# Antibody Fv variants against a DUF1493 domain-containing protein

The target is a DUF1493 domain-containing protein from Enterobacterales.

Target sequence: MVNQGQDVEKEVFKLVETYNGRSLFSRKRFELRHDTDLNEDFRMAPEDAYELMESYVDKFDINPKTIHFERYFPESFSDPHDPLTIQLLIDSANAGRWLGK

Starting heavy (HC) and light (LC) chains, each numbered sequentially: VH: QVQLQQSGPRLVRPSQTLSLTCAISGDASIDDENGWSWIRQSPSRGLEWLGRTQYLFRWRNDYAVSVKSRITVNPDTSRNQFTLQLNSVTPEDTALYYCARVKSVGYSAIKTYFDYWGQGTLVTVSS VL: QSALTQPASVSGSPGQSITISCTGTSSDVEYFNYVNWYQQHPDKAPKVLLYEVSKRPSGVSSRFSGSKSGNTASLTISGLQAEDQADYHCSSYANRRTQVFGGGTKLTVL

Co-folded model of the target and the binder:
């Protein structure tokens, strides 16, 4: 369990960083920021984002039933999506629950 | 309490598809956080994990490398059950088949064990 | 091939303690924090005895205990009883998403 805000921030960035430069859609290293949307900005493949979110909920003990993945990575890319930002991941981990929609 | 009740044919011809069903009853549902697996047992190979279906953020399926090209495990939320389909069977697929629930400690994918098992179905693959 | 190796058989007399080993080849020591043990009587489904090496589910006798050292997990049965005669299986994950079982150990109570 991670109990300090600075430790949470570092761990979330570390987790997302393991996917940097590995996307089928981008081979270049992306400069990750707190407002980076994992879908719109970082352009993670849905399978990678799913895997990341599995690791995330296990690491921070967040109930995955409260997370509606399709809201952030919809099947139809003509549908609008909510941002899945690094800040949302950090804030939710610090809260011990999912703060997104 | 949770109960897993298996059903399906006991004799399947070579090259056909083996199909088994596992119905879940009691204080459990197929779309809770637990996983739902098929495991088989034969004298030559002992217990062999085949695959799992699980609802986390969406349905996910994971399969043993040895059967990955031939296996499908499907959830059915309306009937609270899950199925095994194993295509292109040979006599080496003859085994006692079990379904089992995968219990997780927290939401871990690796801190898991099989806490409830079905009664077993002996499937013979023979012409 | 199975990543978990067990002896094919072990035996003991009533009242004695016996140990069944489960040896992996993984270089990741965290791998062996998640070994589980199952007991299987003839014509019955397996039943979990231990999970995460040494934790006992409710209803499992304290005569069953577990430990690990390096790449070897061990199931110890103390105060051996005739009803302990069964097959014993270890398991763990093979990778993040898949499972493996050991080959199984037949325990004979003499």
């Amino acid at each position: 369990m991670v109990n300090q805000g600075q430790d949470v921030e570092k761990e979330v960035f570390k987790l997302v960083e393991t996917y940097n430069g590995r996307s089928l859609f981008s081979r270049k290293r992306f400069e990750l920021r707190h407002d980076t949307d994992l879908n719109e900005d970082f352009r993670m493949a849905p399978e990678d984002a799913y895997e990341l979110m599995e690791s995330y909920v296990d690491k921070f003990d967040i109930n995955p039933k409260t997370i509606h993945f399709e809201r952030y990575f919809p099947e139809s890319f003509s549908d609008p999506h909510d941002p899945l930002t690094i800040q949302l991941l950090i804030d939710s981990a610090n809260a011990g629950r999912w703060l997104g929609k | 309490q949770v109960q897993l009740q298996q059903s399906g044919p006991r004799l399947v011809r070579p090259s056909q598809t083996l199909s088994l069903t596992c119905a879940i009853s009691g204080d459990a549902s197929i779309d809770d956080e637990n996983g739902w697996s098929w495991i088989r047992q034969s004298p030559s190979r002992g217990l062999e994990w085949l695959g799992r279906t699980q609802y986390l953020f969406r349905w996910r399926n994971d399969y043993a490398v040895s059967v990955k090209s031939r296996i499908t495990v499907n959830p059915d939320t309306s009937r609270n059950q899950f199925t095994l389909q194993l295509n292109s069977v040979t006599p080496e697929d003859t085994a006692l088949y079990y379904c089992a629930r995968v219990k997780s400690v927290g939401y871990s994918a690796i801190k898991t064990y099989f806490d409830y098992w079905g009664q077993g179905t002996l499937v013979t693959v023979s012409s | 091939q199975s990543a978990l190796t067990q002896p094919a058989s072990v035996s003991g007399s009533p009242g004695q303690s016996i140990t069944i080993s489960c040896t992996g080849t993984s270089s990741d020591v965290e791998y062996f924090n998640y070994v589980n043990w199952y007991q299987q009587h003839p014509d019955k489904a397996p039943k979990v005895l231990l999970y995460e090496v040494s934790k006992r589910p409710s209803g499992v006798s304290s005569r069953f205990s577990g430990s690990k050292s390096g790449n070897t997990a061990s199931l110890t049965i103390s105060g051996l009883q005739a009803e302990d005669q069964a097959d014993y299986h270890c398991s763990s994950y093979a990778n993040r998403r898949t499972q493996v079982f050991g080959g199984g150990t037949k325990l004979t109570v003499l």

All structures and binding changes come from computational modelling of the interface, not from measurement.

(1) The first variant combines HC V105L and Y107P in CDR-H3. HC V105 has no stable partner, while Y107 lies against target loop residues D61, I62, N63 and P64. The predicted effect on binding is strongly unfavorable. No reliable complex emerges, possibly because proline removes the aromatic ring and constrains the backbone.

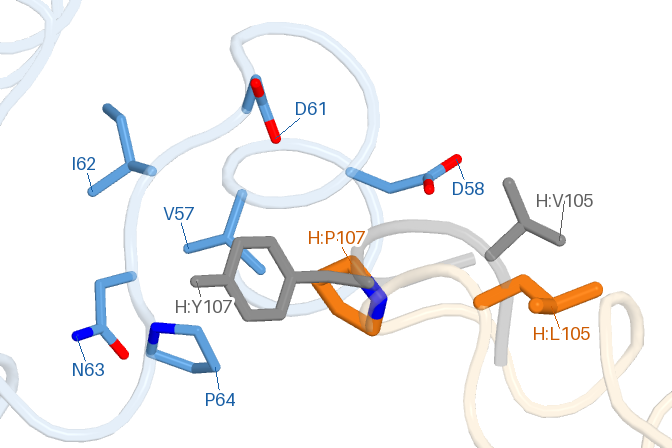
HC V105L and Y107P near target D61 to P64, with old side chains gray, new ones orange and target residues blue. Throughout, dashed lines are the polar contacts of just the one model drawn; a bond that most other predictions lack is treated as absent in the text.

(2) HC Y107L alone replaces the same loop-contacting tyrosine. The prediction is greatly reduced binding, and the starting design remains the current lead. The binder again cannot be placed reliably, suggesting that leucine cannot substitute for the broad ring.

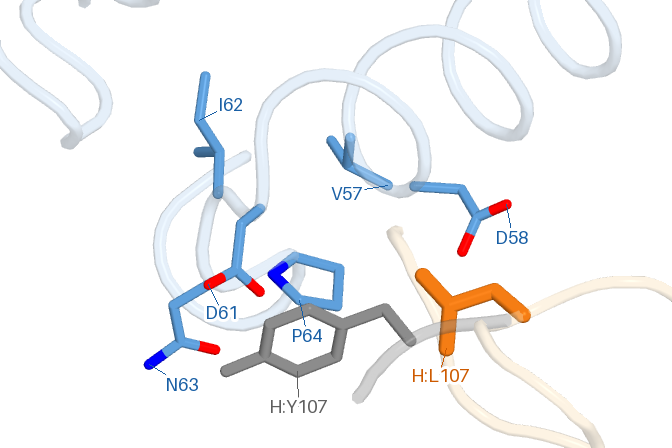
HC Y107L beside target D61 to P64.

(3) HC E33F replaces a CDR-H1 glutamate that grazes target K65. If it is introduced, binding is expected to improve, and the variant becomes the current lead. HC F33 rests on target P64. This ring-to-proline contact probably outweighs the loss of two polar links, HC R60 to target E54 and HC S108 to target D58.

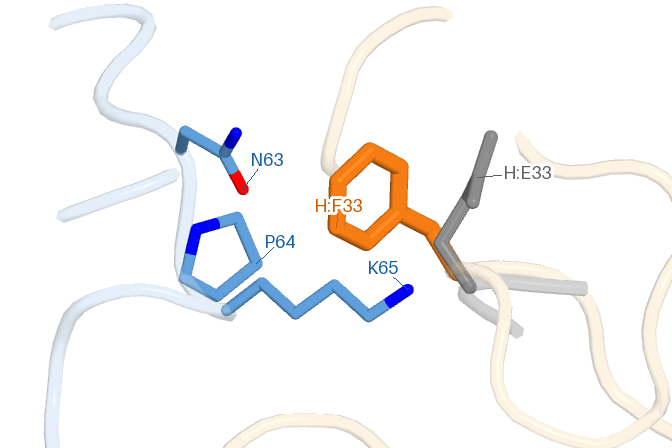
HC E33F with target N63, P64 and K65.

(4) HC L56F in CDR-H2 accompanies LC R97Y in CDR-L3. The leucine contacts target E54 and P64, and the arginine forms a salt bridge with E54. The computed call is favorable, and both are retained. HC F56 additionally reaches target V57, LC Y97 lies against and hydrogen-bonds to target E54, and HC A109 also meets that glutamate. Closer packing around it may explain the gain.

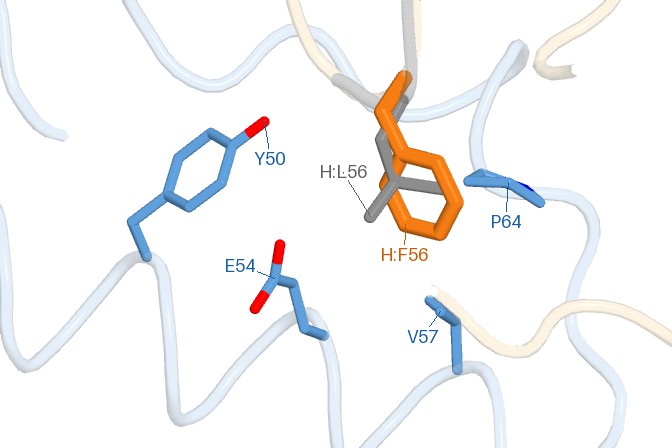
HC L56F among target Y50, E54, V57 and P64.

(5) HC R60F and LC R96N replace two arginines: the first, in CDR-H2, contacts target Y50, and the second, in CDR-L3, contacts target E51 and pairs with E54. The prediction is much weaker binding. No dependable pose results, plausibly because two positive charges are withdrawn from an acidic surface.

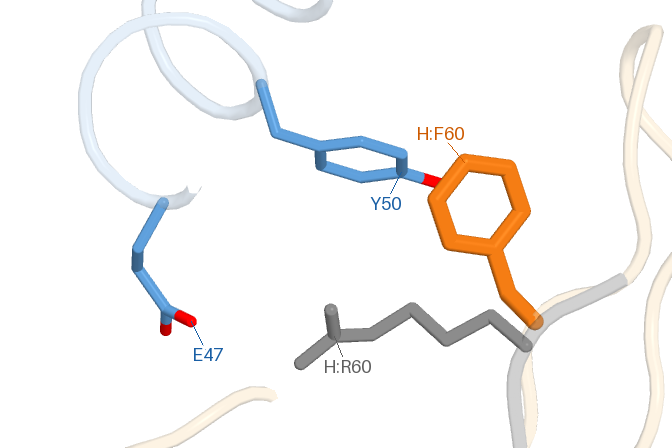
HC R60F overlaid on the earlier design's pose, near target E47 and Y50.

(6) HC D31R and R58P alter a CDR-H1 aspartate paired with target K65 and a CDR-H2 arginine lying against target Y50 and F69. If both are introduced, modelled binding weakens sharply. HC R31 makes a backbone hydrogen bond to target K65 in place of the salt bridge, and HC P58 only brushes target Y50. Lost charge pairing, lost packing or both could be responsible.

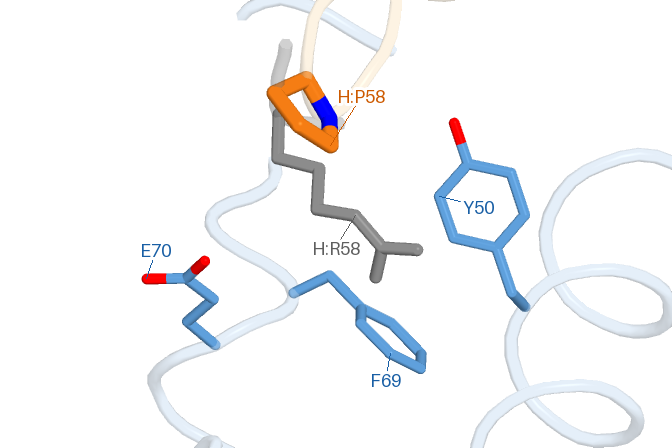
HC R58P with target Y50, F69 and E70.

(7) HC A109P changes a CDR-H3 residue touching target E54, and LC Y93A a CDR-L3 residue without consistent target contact. The pair is predicted to be favorable and joins the current lead. HC P109 stays against target E54, and LC A93 remains unengaged. HC F56 and Y107 gain backbone hydrogen bonds to target Y50 and D58, and HC F33 reaches target K65, although HC D31 and K111 lose salt bridges. The loops may settle differently, through either replacement.

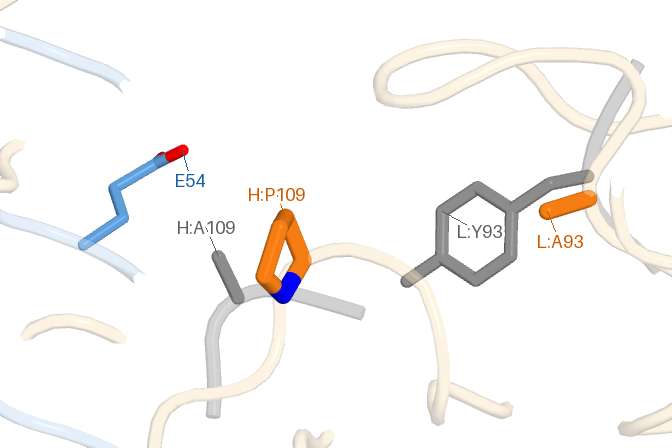
HC A109P and LC Y93A with target E54.

(8) HC V105L and P109F replace residues that skim target D58 and contact target E54, respectively. The model predicts a large loss of binding. It finds no reliable arrangement, so contacts offer no explanation, though the larger side chains may crowd CDR-H3.

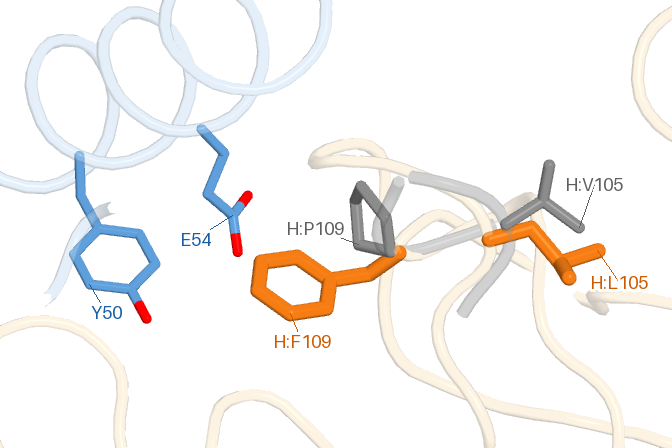
HC V105L and P109F overlaid on the earlier design's pose, near target Y50 and E54.

(9) HC F56L is combined with HC Y107P. Both original rings touch target V57 and P64, with the first also engaging Y50 and E54 and the second D58. With these replacements, binding is expected to weaken. HC L56 loses target V57, while HC P107 loses target P64 and the backbone hydrogen bond to D58. Proline's lack of both an aromatic ring and an amide hydrogen is a plausible cause.

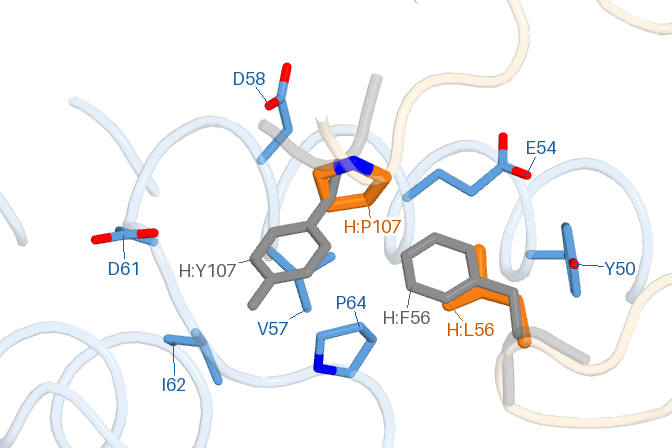
HC F56L and Y107P around target E54, V57, D58 and P64.

(10) HC R60S shortens an arginine that now pairs with target E47 and leans on Y50. The computed effect on binding is strongly unfavorable. Serine has no salt bridge and scarcely reaches target Y50, suggesting that this position needs arginine's charge, length or both.

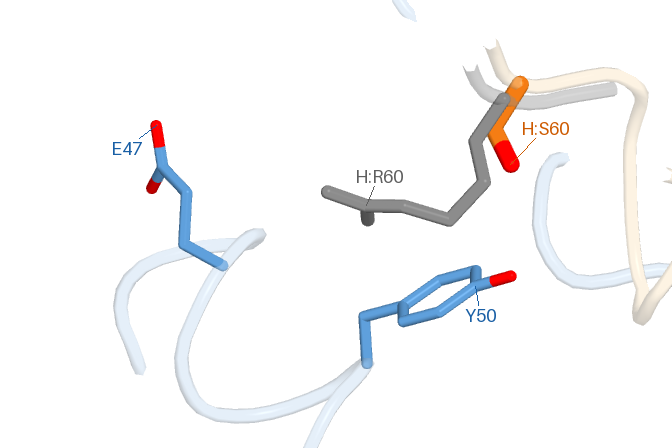
HC R60S with target E47 and Y50.

(11) HC F56L alone restores the starting residue at a position touching target Y50, E54, V57 and P64. The prediction is enhanced binding, and the variant becomes the current lead. Leucine keeps all of these except V57, and LC Y97 gains contact with target E51, perhaps through a closer fit. In hindsight, this points to HC Y107P as the liability in variant 9 and, less directly, LC R97Y as the benefit in variant 4.

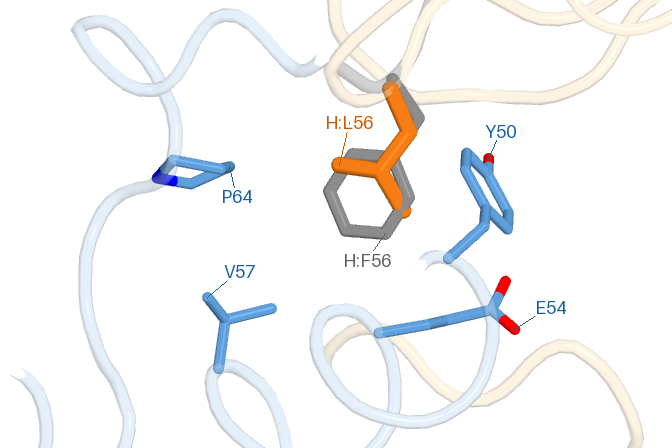
HC F56L among target Y50, E54, V57 and P64.

(12) HC F33W and R60I replace the ring on target P64 and K65 and the arginine on target E47 and Y50. If they are introduced, predicted binding declines. HC W33 keeps only target P64, HC I60 has no lasting contact, and HC Y55 loses its hydrogen bond to target H68. The missing arginine probably contributes, as in variant 10.

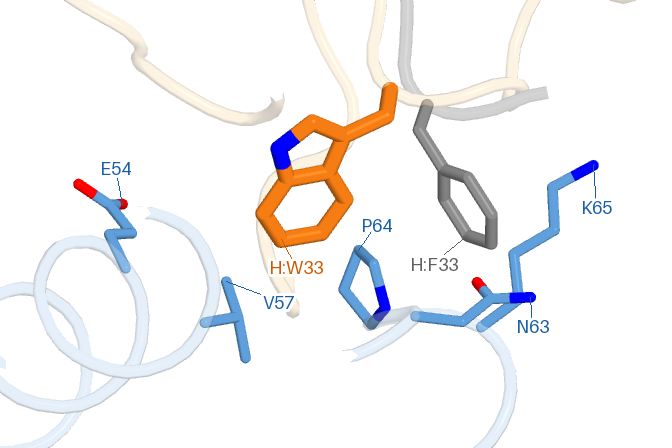
HC F33W near target N63, P64 and K65.

(13) HC F57L changes a CDR-H2 residue nestled among target Y50, M53, E54, V57, P64, I67 and F69. The computed call is neutral, and the current lead stands. Leucine retains target Y50, M53, E54 and I67 and the main-chain hydrogen bond with F69, which apparently suffice.

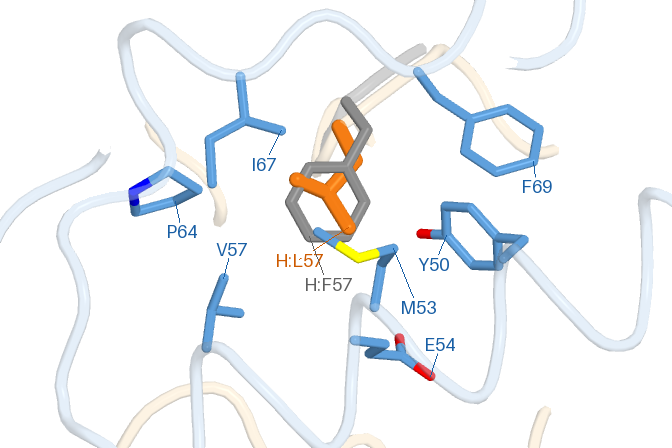
HC F57L among target Y50, M53, I67 and F69.

(14) HC Y107F and P109L alter the tyrosine on target V57, D58 and P64 and the proline on target E54. The prediction is greatly reduced binding. HC F107 shifts toward target D61 to N63 and loses the D58 bond, while HC L109 still meets target E54. HC Y55 and L56 also lose hydrogen bonds, suggesting a wider displacement that either replacement could cause.

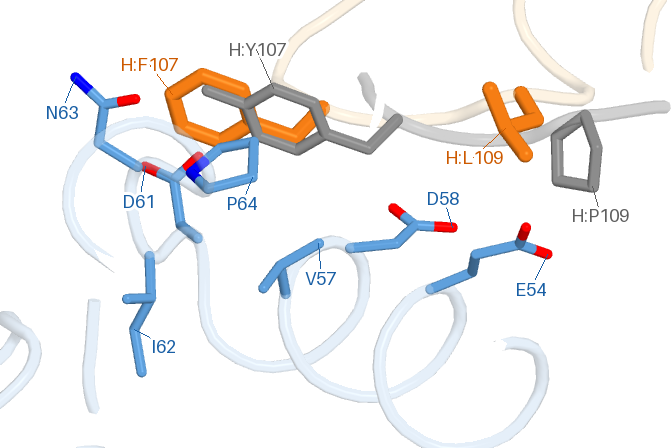
HC Y107F and P109L with target E54, D58 and D61 to P64.

(15) HC G106R replaces a CDR-H3 glycine in marginal contact with target D58, and LC Q99W a CDR-L3 glutamine with no regular partner. If both are introduced, binding is expected to stay about the same, so neither is kept. HC R106 forms a salt bridge and a hydrogen bond with target D58 and touches D61, while LC W99 remains unengaged. The cost of desolvating and ordering arginine may cancel the gain.

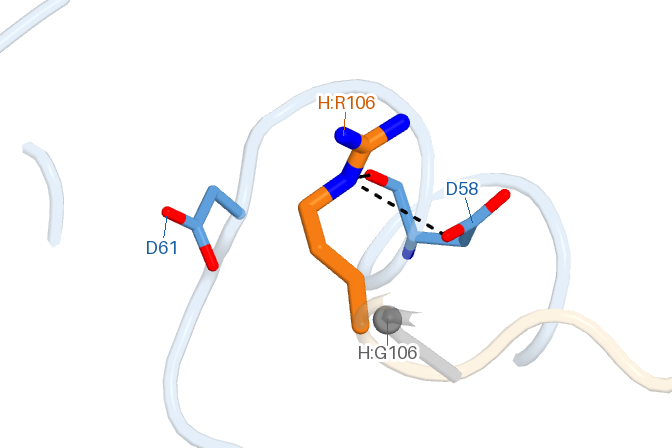
HC G106R beside target D58 and D61.

(16) HC F57W enlarges the ring between target Y50, M53 and I67, while LC R96H replaces an arginine bonded to target E51, E54 and S55. The predicted effect is strongly unfavorable. Tryptophan keeps the same neighbors but hydrogen-bonds to the target backbone at P64 and I67 instead of F69. Histidine only grazes target E51, and HC R60 loses its salt bridge. The lost polar network is a likely cause, though tryptophan's bulk may contribute.

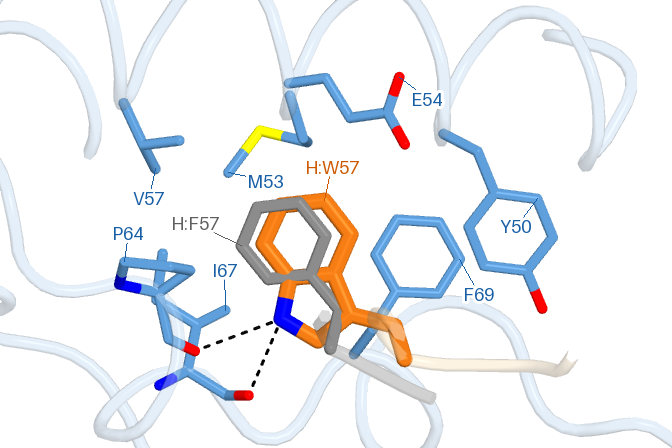
HC F57W among target Y50, M53, P64, I67 and F69.

The best design overall is variant 11, which carries HC E33F and A109P with LC Y93A and R97Y. Its interface is modelled with confidence, and its predicted binding is far better than that of the starting design.

Final sequences: VH: QVQLQQSGPRLVRPSQTLSLTCAISGDASIDDFNGWSWIRQSPSRGLEWLGRTQYLFRWRNDYAVSVKSRITVNPDTSRNQFTLQLNSVTPEDTALYYCARVKSVGYSPIKTYFDYWGQGTLVTVSS VL: QSALTQPASVSGSPGQSITISCTGTSSDVEYFNYVNWYQQHPDKAPKVLLYEVSKRPSGVSSRFSGSKSGNTASLTISGLQAEDQADYHCSSAANRYTQVFGGGTKLTVL

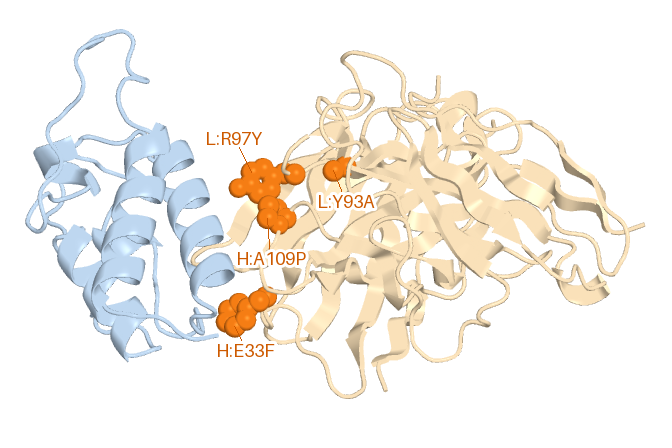
The final complex, with the target pale blue, the binder pale orange and side chains that differ from the start as orange spheres.

The predictions favor a binder that covers the target's nonpolar patch around Y50, M53, V57, P64 and I67 while pairing with the neighboring acids. The patch is best served by phenylalanine at HC 33, leucine at HC 56, phenylalanine or leucine at HC 57 and tyrosine at HC 107. The acidic helix favors arginines at HC 58 and 60 for target E47, and LC R96 and Y97 for target E51 and E54, with a compact proline at HC 109 alongside.

The predictions argue most directly against shortening HC R60 or removing the ring at HC 107. Proline at HC 58, bulky residues at HC 109 and loss of LC R96 also appear unfavorable, although each is seen only together with another replacement.